# Side-chain chemistry at a nanobody interface with a Streptomyces DsbA family protein

The site on this Streptomyces DsbA family protein poses a problem of mixed chemistry. Exposed leucine and isoleucine side chains lie among acidic and basic residues, so a binder must cover a nonpolar patch while accommodating charges of both signs. The binder here is a 115-residue nanobody. All structures and binding effects below are computed predictions, with no laboratory measurement behind them.

Target sequence: MSDPTTGAPFSPVVLEAWFDLQCPDCLRALDDVRALRAKYGERLDVRLRHFPLEKHKHAYAAAQAAEEAADQGKGWPYAEALLARTAELGDRGEPVLLEVAGELGLDAEEFDTALIDGRHLLIVDADQAEGKAIKITGTPTYVIDGERLDGGQSQDGLRERIETIADRLLAQG

Starting nanobody: QVQLQESGGGLVQPGGSLRLSCAASGSISDFRFLGWYRQPPGKQREWVATISSAGLTRYADSVKGRFAISRDNAKNTVYLQMNDLKPEDTAVYYCNAKDYDESSWGQGTQVTVSS

The predicted pose of the binder on its target:
């Protein structure tokens, strides 16, 4: 919502989606993300935050891959495509990361290098540390207006709670 | 949208030092991560260093102990101090600013280490 006297652009509501990219529950969460984006458009900024769970052998590498895809302009398309293949990722590992990059037309040589040289390790480690500090214990978890919403076990009413908070924030301006 | 502009490149002898600067058109405190990359002649771009908004740093193995990344939020500038330069450090150096799904890049500054 903008100040009508200044004409300043609206500040979007920030929704953090704390995901593990090997987590099947995060795949189901994409339906909510798509619906929220369709409803709010540019008034909602959905940000991917990394919380790779220890039990998911390839989740840490998947987070780094998504960061490289984001550097190449396809962060969310990469994350969504990878989440559609969580069982394959669990079974096959890095080949799946590279296949998704190829399907999206990413620069394959730079993508391969980025999985090895550590360029994204600080980003993933910082997200994981922050997630632990705010008591995230599972994925998906959403954060909006400082409120942590657990989406891992139940989808009932979660989108409606997010919408209620977003609507309140947009009304306050 | 933020614009990034590198400076401080040039010609230096092996063993010498240079300090690169990257000035941002807006506040760098809004970016979670700032970094330096380089592209050696005829090679792909490679990562050099990253600094978080909290000041945590990480370096590529090839520069660890010789290069230091820092930031000055008041001046909206990120720096790369390069010591003990070697011919293999010859490259165009690029500044990078990253915030979630957004990544901004500078135009680059040439560093040449002549043997």
């Amino acid at each position: 919502m903008s100040d009508p006297t200044t004409g300043a652009p609206f500040s979007p509501v920030v929704l953090e989606a704390w995901f593990d990219l090997q987590c099947p529950d995060c795949l189901r969460a994409l339906d909510d993300v798509r619906a929220l984006r369709a409803k709010y458009g540019e008034r909602l900024d959905v940000r991917l935050r990394h919380f790779p769970l220890e039990k998911h052998k390839h989740a840490y590498a998947a987070a780094q891959a998504a960061e490289e895809a984001a550097d190449q302009g396809k962060g969310w398309p990469y994350a969504e495509a990878l989440l559609a293949r969580t069982a394959e990722l669990g079974d096959r590992g890095e080949p799946v990361l590279l296949e998704v990059a190829g399907e999206l037309g990413l620069d394959a040589e730079e993508f391969d290098t980025a999985l090895i040289d550590g360029r994204h390790l600080l980003i993933v480690d910082a997200d994981q540390a922050e997630g632990k500090a705010i008591k995230i214990t599972g994925t998906p978890t959403y954060v909006i207006d400082g409120e942590r919403l657990d989406g891992g076990q139940s989808q009932d009413g979660l989108r409606e709670r997010i919408e209620t908070i977003a609507d309140r924030l947009l009304a306050q301006g | 949208q933020v614009q990034l502009q590198e400076s401080g490149g040039g010609l230096v002898q092996p063993g010498g030092s240079l300090r690169l600067s990257c000035a941002a058109s807006g506040s760098i405190s809004d970016f979670r991560f700032l970094g330096w990359y380089r592209q050696p002649p005829g090679k792909q771009r490679e990562w050099v260093a990253t600094i978080s908004s909290a000041g945590l740093t990480r370096y590529a193995d090839s520069v660890k102990g010789r290069f230091a990344i820092s930031r000055d939020n008041a001046k909206n500038t990120v720096y790369l101090q390069m010591n003990d330069l070697k011919p293999e450090d010859t490259a165009v150096y690029y500044c990078n600013a990253k915030d979630y799904d957004e990544s901004s890049w500078g135009q680059g500054t040439q560093v040449t280490v002549s043997s």

Residues are numbered sequentially along each chain, without an antibody numbering scheme. Every edit is in the binder, and each mutant is built on and compared with the reference, the best design up to that point. The starting nanobody is the first reference.

## Contacts across the three CDRs

Once Arg58Gln + Lys98Asn is in the sequence, predicted affinity is far lower. In the reference, Arg58 of CDR2 lies against target Leu121 and Leu122. Lys98 of CDR3 forms salt bridges with target Glu67 and Asp71, hydrogen-bonds to the Glu67 backbone and touches Ile123. The mutant has no reliable modelled pose. A short, neutral asparagine cannot supply those salt bridges, a plausible cause, although the edits are not separated.

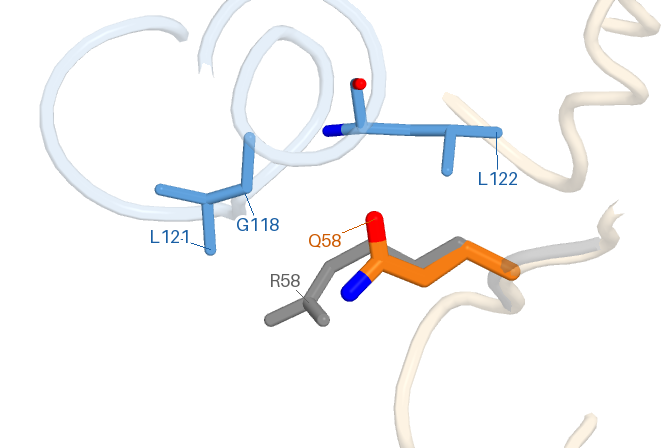
Arg58Gln, overlaid on the earlier pose near target Gly118, Leu121 and Leu122, with the old side chain gray, the new one orange and target residues blue. Each close-up shows one of several predicted models, with close polar atoms joined by dashes; only those that persist from model to model count as bonds in the text.

Asp30Ser is predicted to be affinity-enhancing. Neither side chain at this CDR1 position makes a persistent target contact, so the contacts do not explain the gain. Removing a negative charge near a partly acidic surface may help. Ser30 is carried forward.

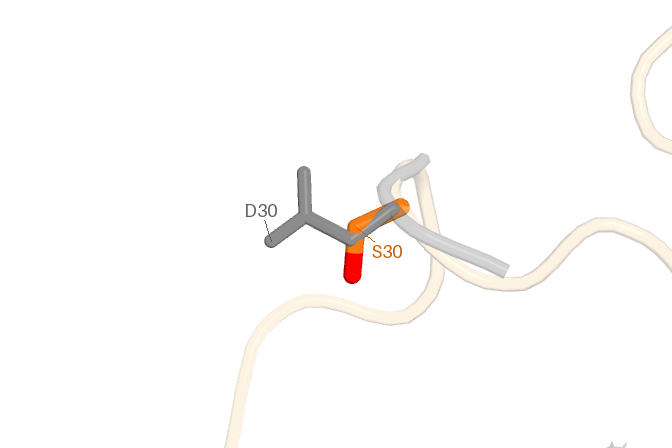
Asp30Ser, with no target residue close enough to be drawn.

Consider Ser52Trp + Leu56Met + Tyr100Gln. Relative to the reference, computed affinity is sharply lowered. In CDR2 of the reference, Ser52 grazes target Leu122 and Leu56 rests on it, while Tyr100 of CDR3 lies against target Arg47 and Arg49. No dependable pose emerges for the mutant. Tryptophan may crowd the patch, or glutamine may be a poor substitute for a ring beside arginines.

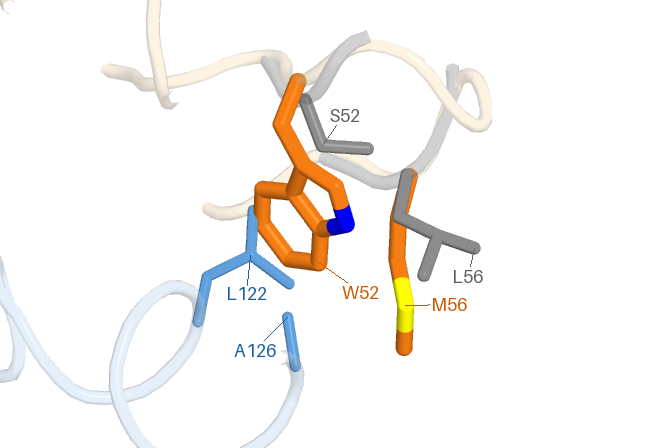
Ser52Trp and Leu56Met, overlaid on the earlier pose near target Leu122 and Ala126.

Predicted binding for Tyr100Val + Ser103Tyr is much weaker than for the reference. The edits remove the ring beside target Arg47 and Arg49 and replace the CDR3 serine that hydrogen-bonds to target Asp71. The mutant's placement is uncertain. Valine's short reach and tyrosine's bulk at position 103 are both possible causes.

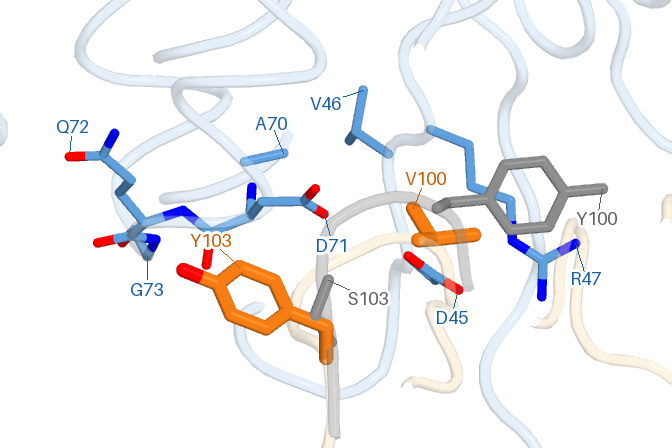
Tyr100Val and Ser103Tyr, overlaid on the earlier pose near target Arg47, Ala70 and Asp71.

For Ser53Asn + Asp99Arg + Ser103Ala, the prediction is better binding. Positions 53 in CDR2 and 99 in CDR3 have no lasting target contact before or after. Ala103 packs against target Asp71 in place of the serine's hydrogen bond. Binder Trp105 also settles against Asp71 and Tyr100 gains a hydrogen bond to target Arg47, while Lys98 loses some packing with target Glu67. Closer packing or a more positive loop could account for the gain. All three edits enter the reference.

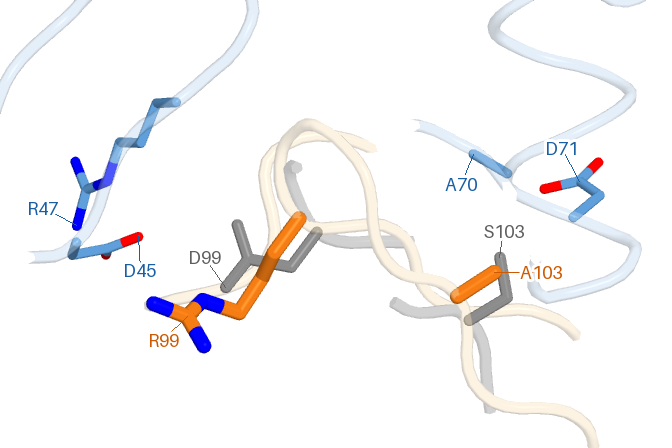
Ser103Ala and Asp99Arg, with target Asp45, Arg47, Ala70 and Asp71.

## The nonpolar patch and its charged border

With Phe33Leu + Arg58Trp in place, affinity is expected to be lower. Phe33 of CDR1 covers target Leu122 and Ile123, whereas leucine reaches only Ile123. Trp58 gives up target Leu121, contacts Arg119, Leu122 and Ile123, and hydrogen-bonds to the Arg119 backbone. Binder Arg32 gains a salt bridge to target Glu67, but binder Tyr37, Lys98 and Tyr100 all lose interactions. The new contacts apparently do not repay this rearrangement.

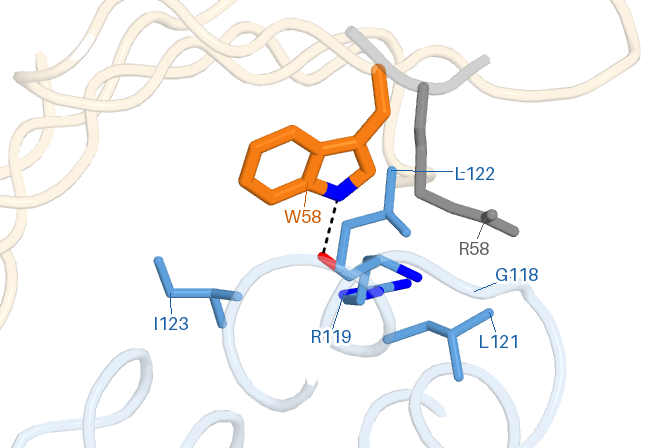
Arg58Trp, with target Arg119, Leu121, Leu122 and Ile123.

Thr50Tyr is computed to be strongly affinity-reducing. Thr50 of CDR2 sits against target Leu122. Tyrosine instead hydrogen-bonds to target Asp71 and lies on Arg119, which loses its contact with framework Tyr37 of the binder. This single edit suggests that the position suits a compact side chain, and that a new hydrogen bond does not offset disturbed packing.

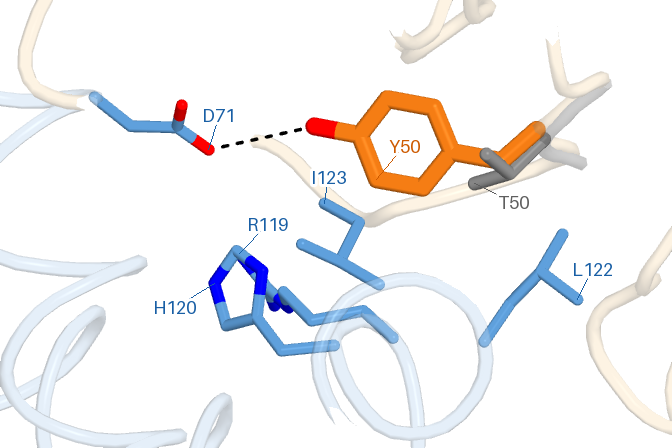
Thr50Tyr, with target Asp71, Arg119 and Leu122.

Arg32Asp + Phe33Val + Tyr100Thr greatly lowers modelled affinity relative to the reference. Arg32 of CDR1, though close to target Arg49, forms a salt bridge with target Asp127. Aspartate touches target Ala126 and brings negative charge near Asp127 and Glu130, where repulsion is likely. Val33 still meets target Leu122 and Ile123. Thr100 leaves target Arg47, contacts Leu48, Arg49 and His50, and hydrogen-bonds to Asp127. The charge reversal is a reasonable suspect, but is not tested alone.

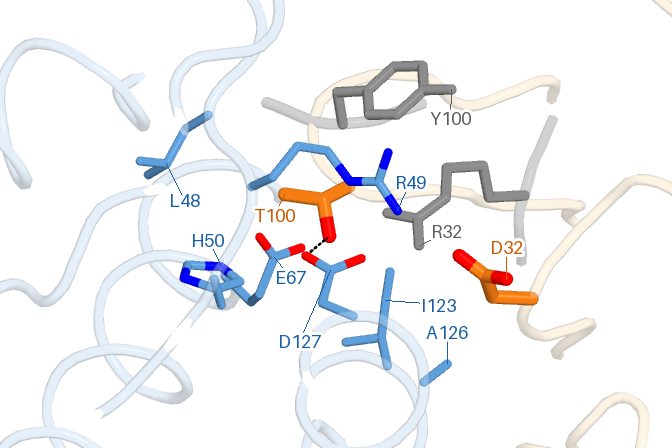
Tyr100Thr and Arg32Asp, with target Arg49, His50, Ala126 and Asp127.

## CDR3 and the neighbouring CDR2 loop

Predicted binding strength for Asn53Ser + Asp101Pro + Ala103Ser is about level with the reference, which is retained. Position 53 stays clear of the target. In CDR3, proline extends the contact of Asp101 with target Trp76 to Arg47, Leu48 and Gly75, and Ser103 hydrogen-bonds to target Asp71. Binder Arg32 gains a salt bridge to target Glu130, but Lys98 loses its bonds to target Glu67. Gains and losses appear to cancel.

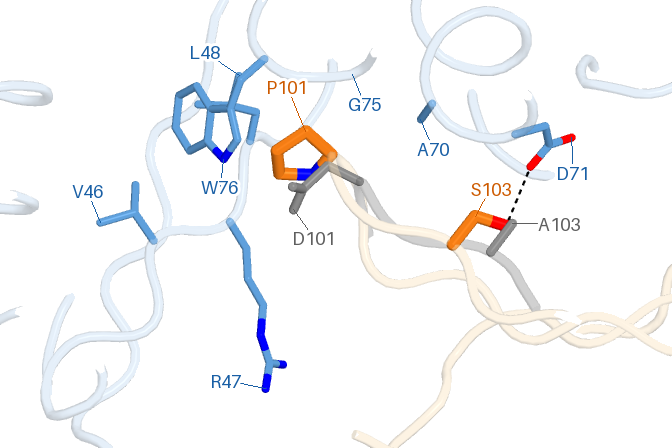
Asp101Pro and Ala103Ser, with target Arg47, Asp71, Gly75 and Trp76.

The outlook for Leu56Asn + Tyr100Arg + Asp101Gly is much worse predicted binding. The replaced residues contact target Leu122, the Arg47 and Arg49 pair, and Trp76, respectively. Without a trustworthy mutant pose, the new contacts are unknown. An arginine facing the target's arginines may be repelled, and asparagine is a poor partner for leucine.

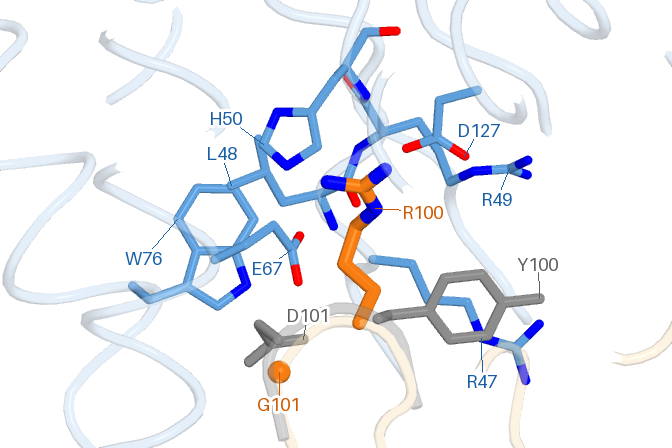
Tyr100Arg and Asp101Gly, overlaid on the earlier pose near target Arg47, Arg49 and Trp76.

Once Lys98Tyr is introduced, computed affinity falls steeply. The salt bridges to target Glu67 and Asp71 disappear and the nanobody adopts a different pose, in which Tyr98 touches target Tyr60 and Leu121 and hydrogen-bonds to Gln64. The result suggests that the lysine's charge and reach anchor the original orientation.

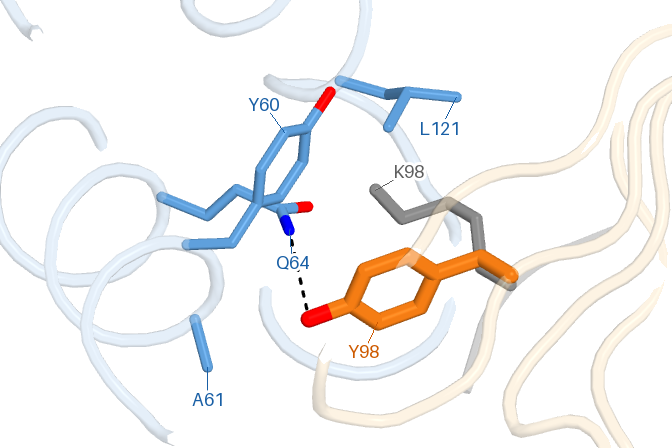
Lys98Tyr, with the old binder overlaid on the new pose near target Tyr60, Gln64 and Leu121.

Ala54Asp + Leu56Ile + Arg99Asn is predicted to be strongly affinity-reducing. Position 54 in CDR2 remains without a stable contact, Ile56 keeps the contact with target Leu122, and Asn99 gains one with target Arg47. These small differences do not explain the loss, although the more negative binder may suit the acidic parts of the site less well.

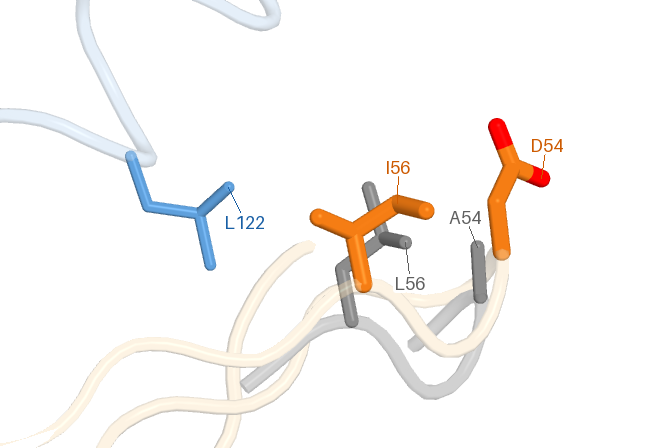
Leu56Ile and Ala54Asp, with target Leu122.

Consider next Lys98Tyr + Tyr100Asp, for which expected affinity is far below the reference. The pair removes both the lysine between target Glu67 and Asp71 and the ring against target Arg47 and Arg49, and no reliable pose results. Aspartate could in principle pair with an arginine, but it does not rescue Lys98Tyr.

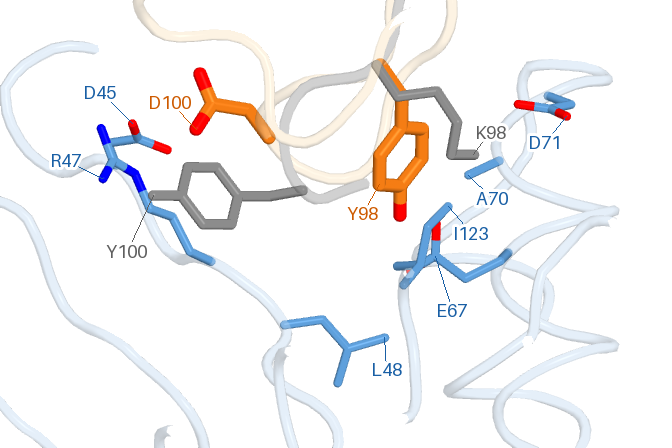
Lys98Tyr and Tyr100Asp, overlaid on the earlier pose near target Arg47, Glu67 and Asp71.

## Around target Leu122 and Asp71

Binding for Arg58Leu + Asp101Gly is predicted to be stronger than for the reference. Leu58 contacts target Leu121 and Leu122 as arginine does, but without placing a charge beside them. Gly101 leaves target Trp76 and only brushes Ala70. Binder Leu56 loosens from target Leu122, and Tyr100 loses its hydrogen bond to target Arg47. A better nonpolar match and the removal of an acidic side chain may both contribute. Both edits are carried forward.

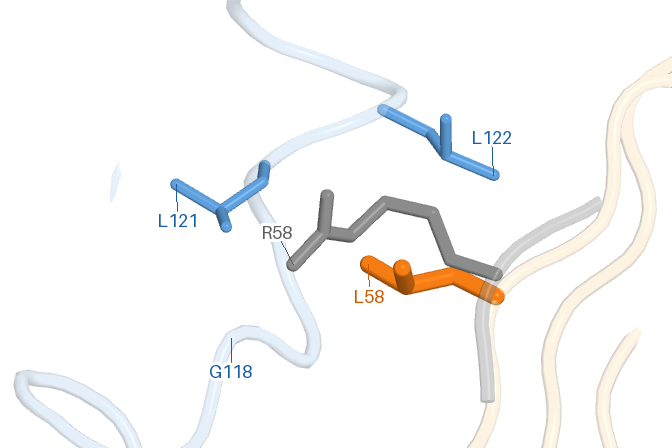
Arg58Leu, with target Gly118, Leu121 and Leu122.

For Leu56Lys + Asn96Arg, the prediction is essentially no change in binding, and the reference stands. Position 56 only skims target Leu122 with either side chain. At the base of CDR3, Arg96 turns a marginal contact with target Asp71 into a salt bridge. Binder Lys98 and Ala103 lose packing against that aspartate, and Tyr37 against target Arg119, which may offset the new ion pair.

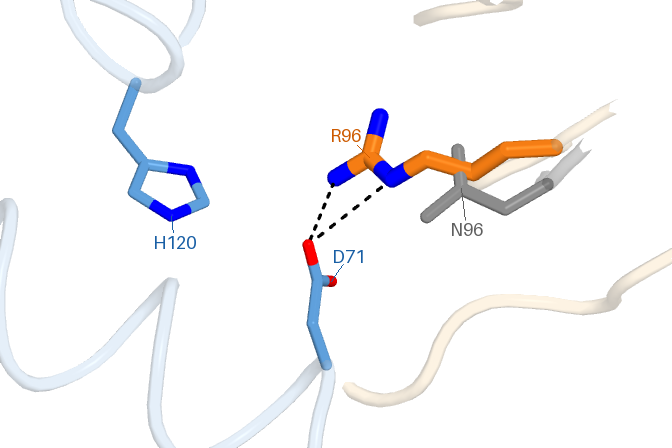
Asn96Arg, with target Asp71 and His120.

With Phe33Tyr in the sequence, modelled affinity is lower. Both rings lie on target Leu122 and Ile123, so the contacts alone do not account for the drop. The added hydroxyl may be costly to bury against a nonpolar surface.

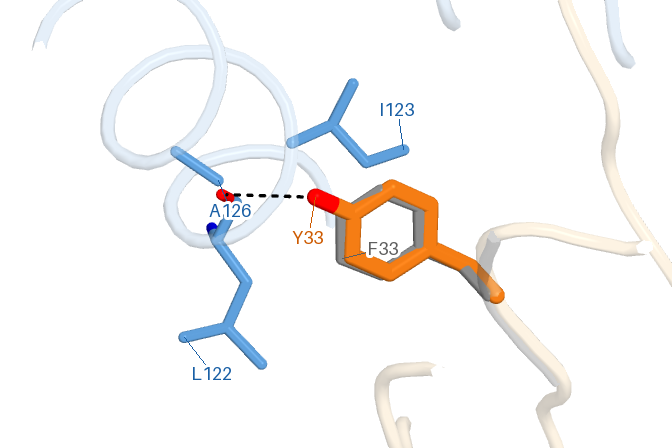
Phe33Tyr, with target Leu122, Ile123 and Ala126.

Gly101Asp + Ala103Ser is computed to be affinity-reducing. Both edits restore starting residues. Asp101 makes only glancing contact with target Ala70 and Trp76, and Ser103 trades packing against target Asp71 for a hydrogen bond. Serine also occurs in the level Asp101Pro mutant, so the returning negative charge may matter more, though neither edit is isolated.

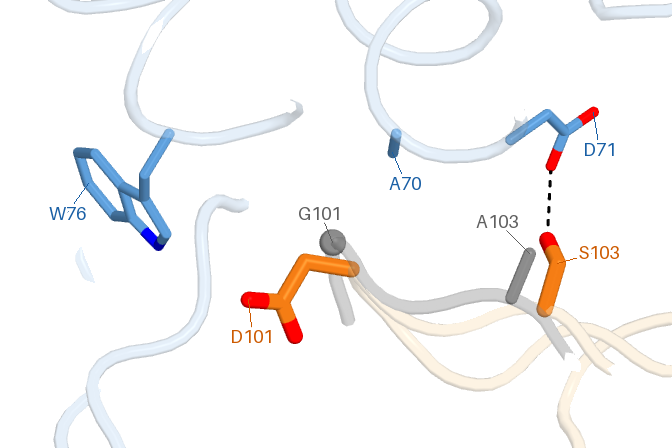
Ala103Ser and Gly101Asp, with target Ala70, Asp71 and Trp76.

## What the target asks of a binder

The best design overall carries Asp30Ser + Ser53Asn + Arg58Leu + Asp99Arg + Asp101Gly + Ser103Ala. It has a confidently modelled interface and is predicted to bind far better than the starting nanobody.

Final nanobody: QVQLQESGGGLVQPGGSLRLSCAASGSISSFRFLGWYRQPPGKQREWVATISNAGLTLYADSVKGRFAISRDNAKNTVYLQMNDLKPEDTAVYYCNAKRYGEASWGQGTQVTVSS

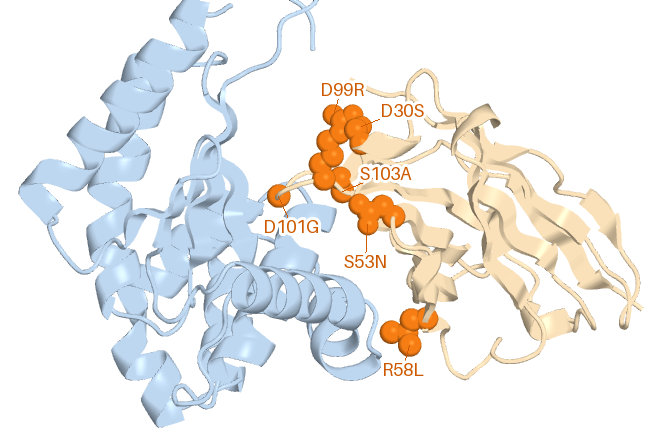
The final complex, with the target pale blue, the binder pale orange and side chains that differ from the start as orange spheres.

The predictions favor lysine at binder position 98, paired with target Glu67 and Asp71. Over the target's Leu121, Leu122 and Ile123, they favor Phe33, a compact Thr50 and an aliphatic Leu58. Arg32 facing target Asp127 and Tyr100 against target Arg47 and Arg49 also appear worth keeping, although they are only ever changed alongside other residues. Small residues suit binder positions 101 and 103. The framework completes the interface, with Tyr37 and Trp47 on target Arg119, Trp105 on target Asp71, and Gln44 and Arg45 meeting target Asp107 and Glu110.

The predictions disfavor tyrosine at binder positions 33, 50 and 98, and give little reason to add polar bonds at the expense of existing packing. Every improving step removes a binder aspartate, which suggests avoiding surplus negative charge in the loops, even at positions that do not touch the target.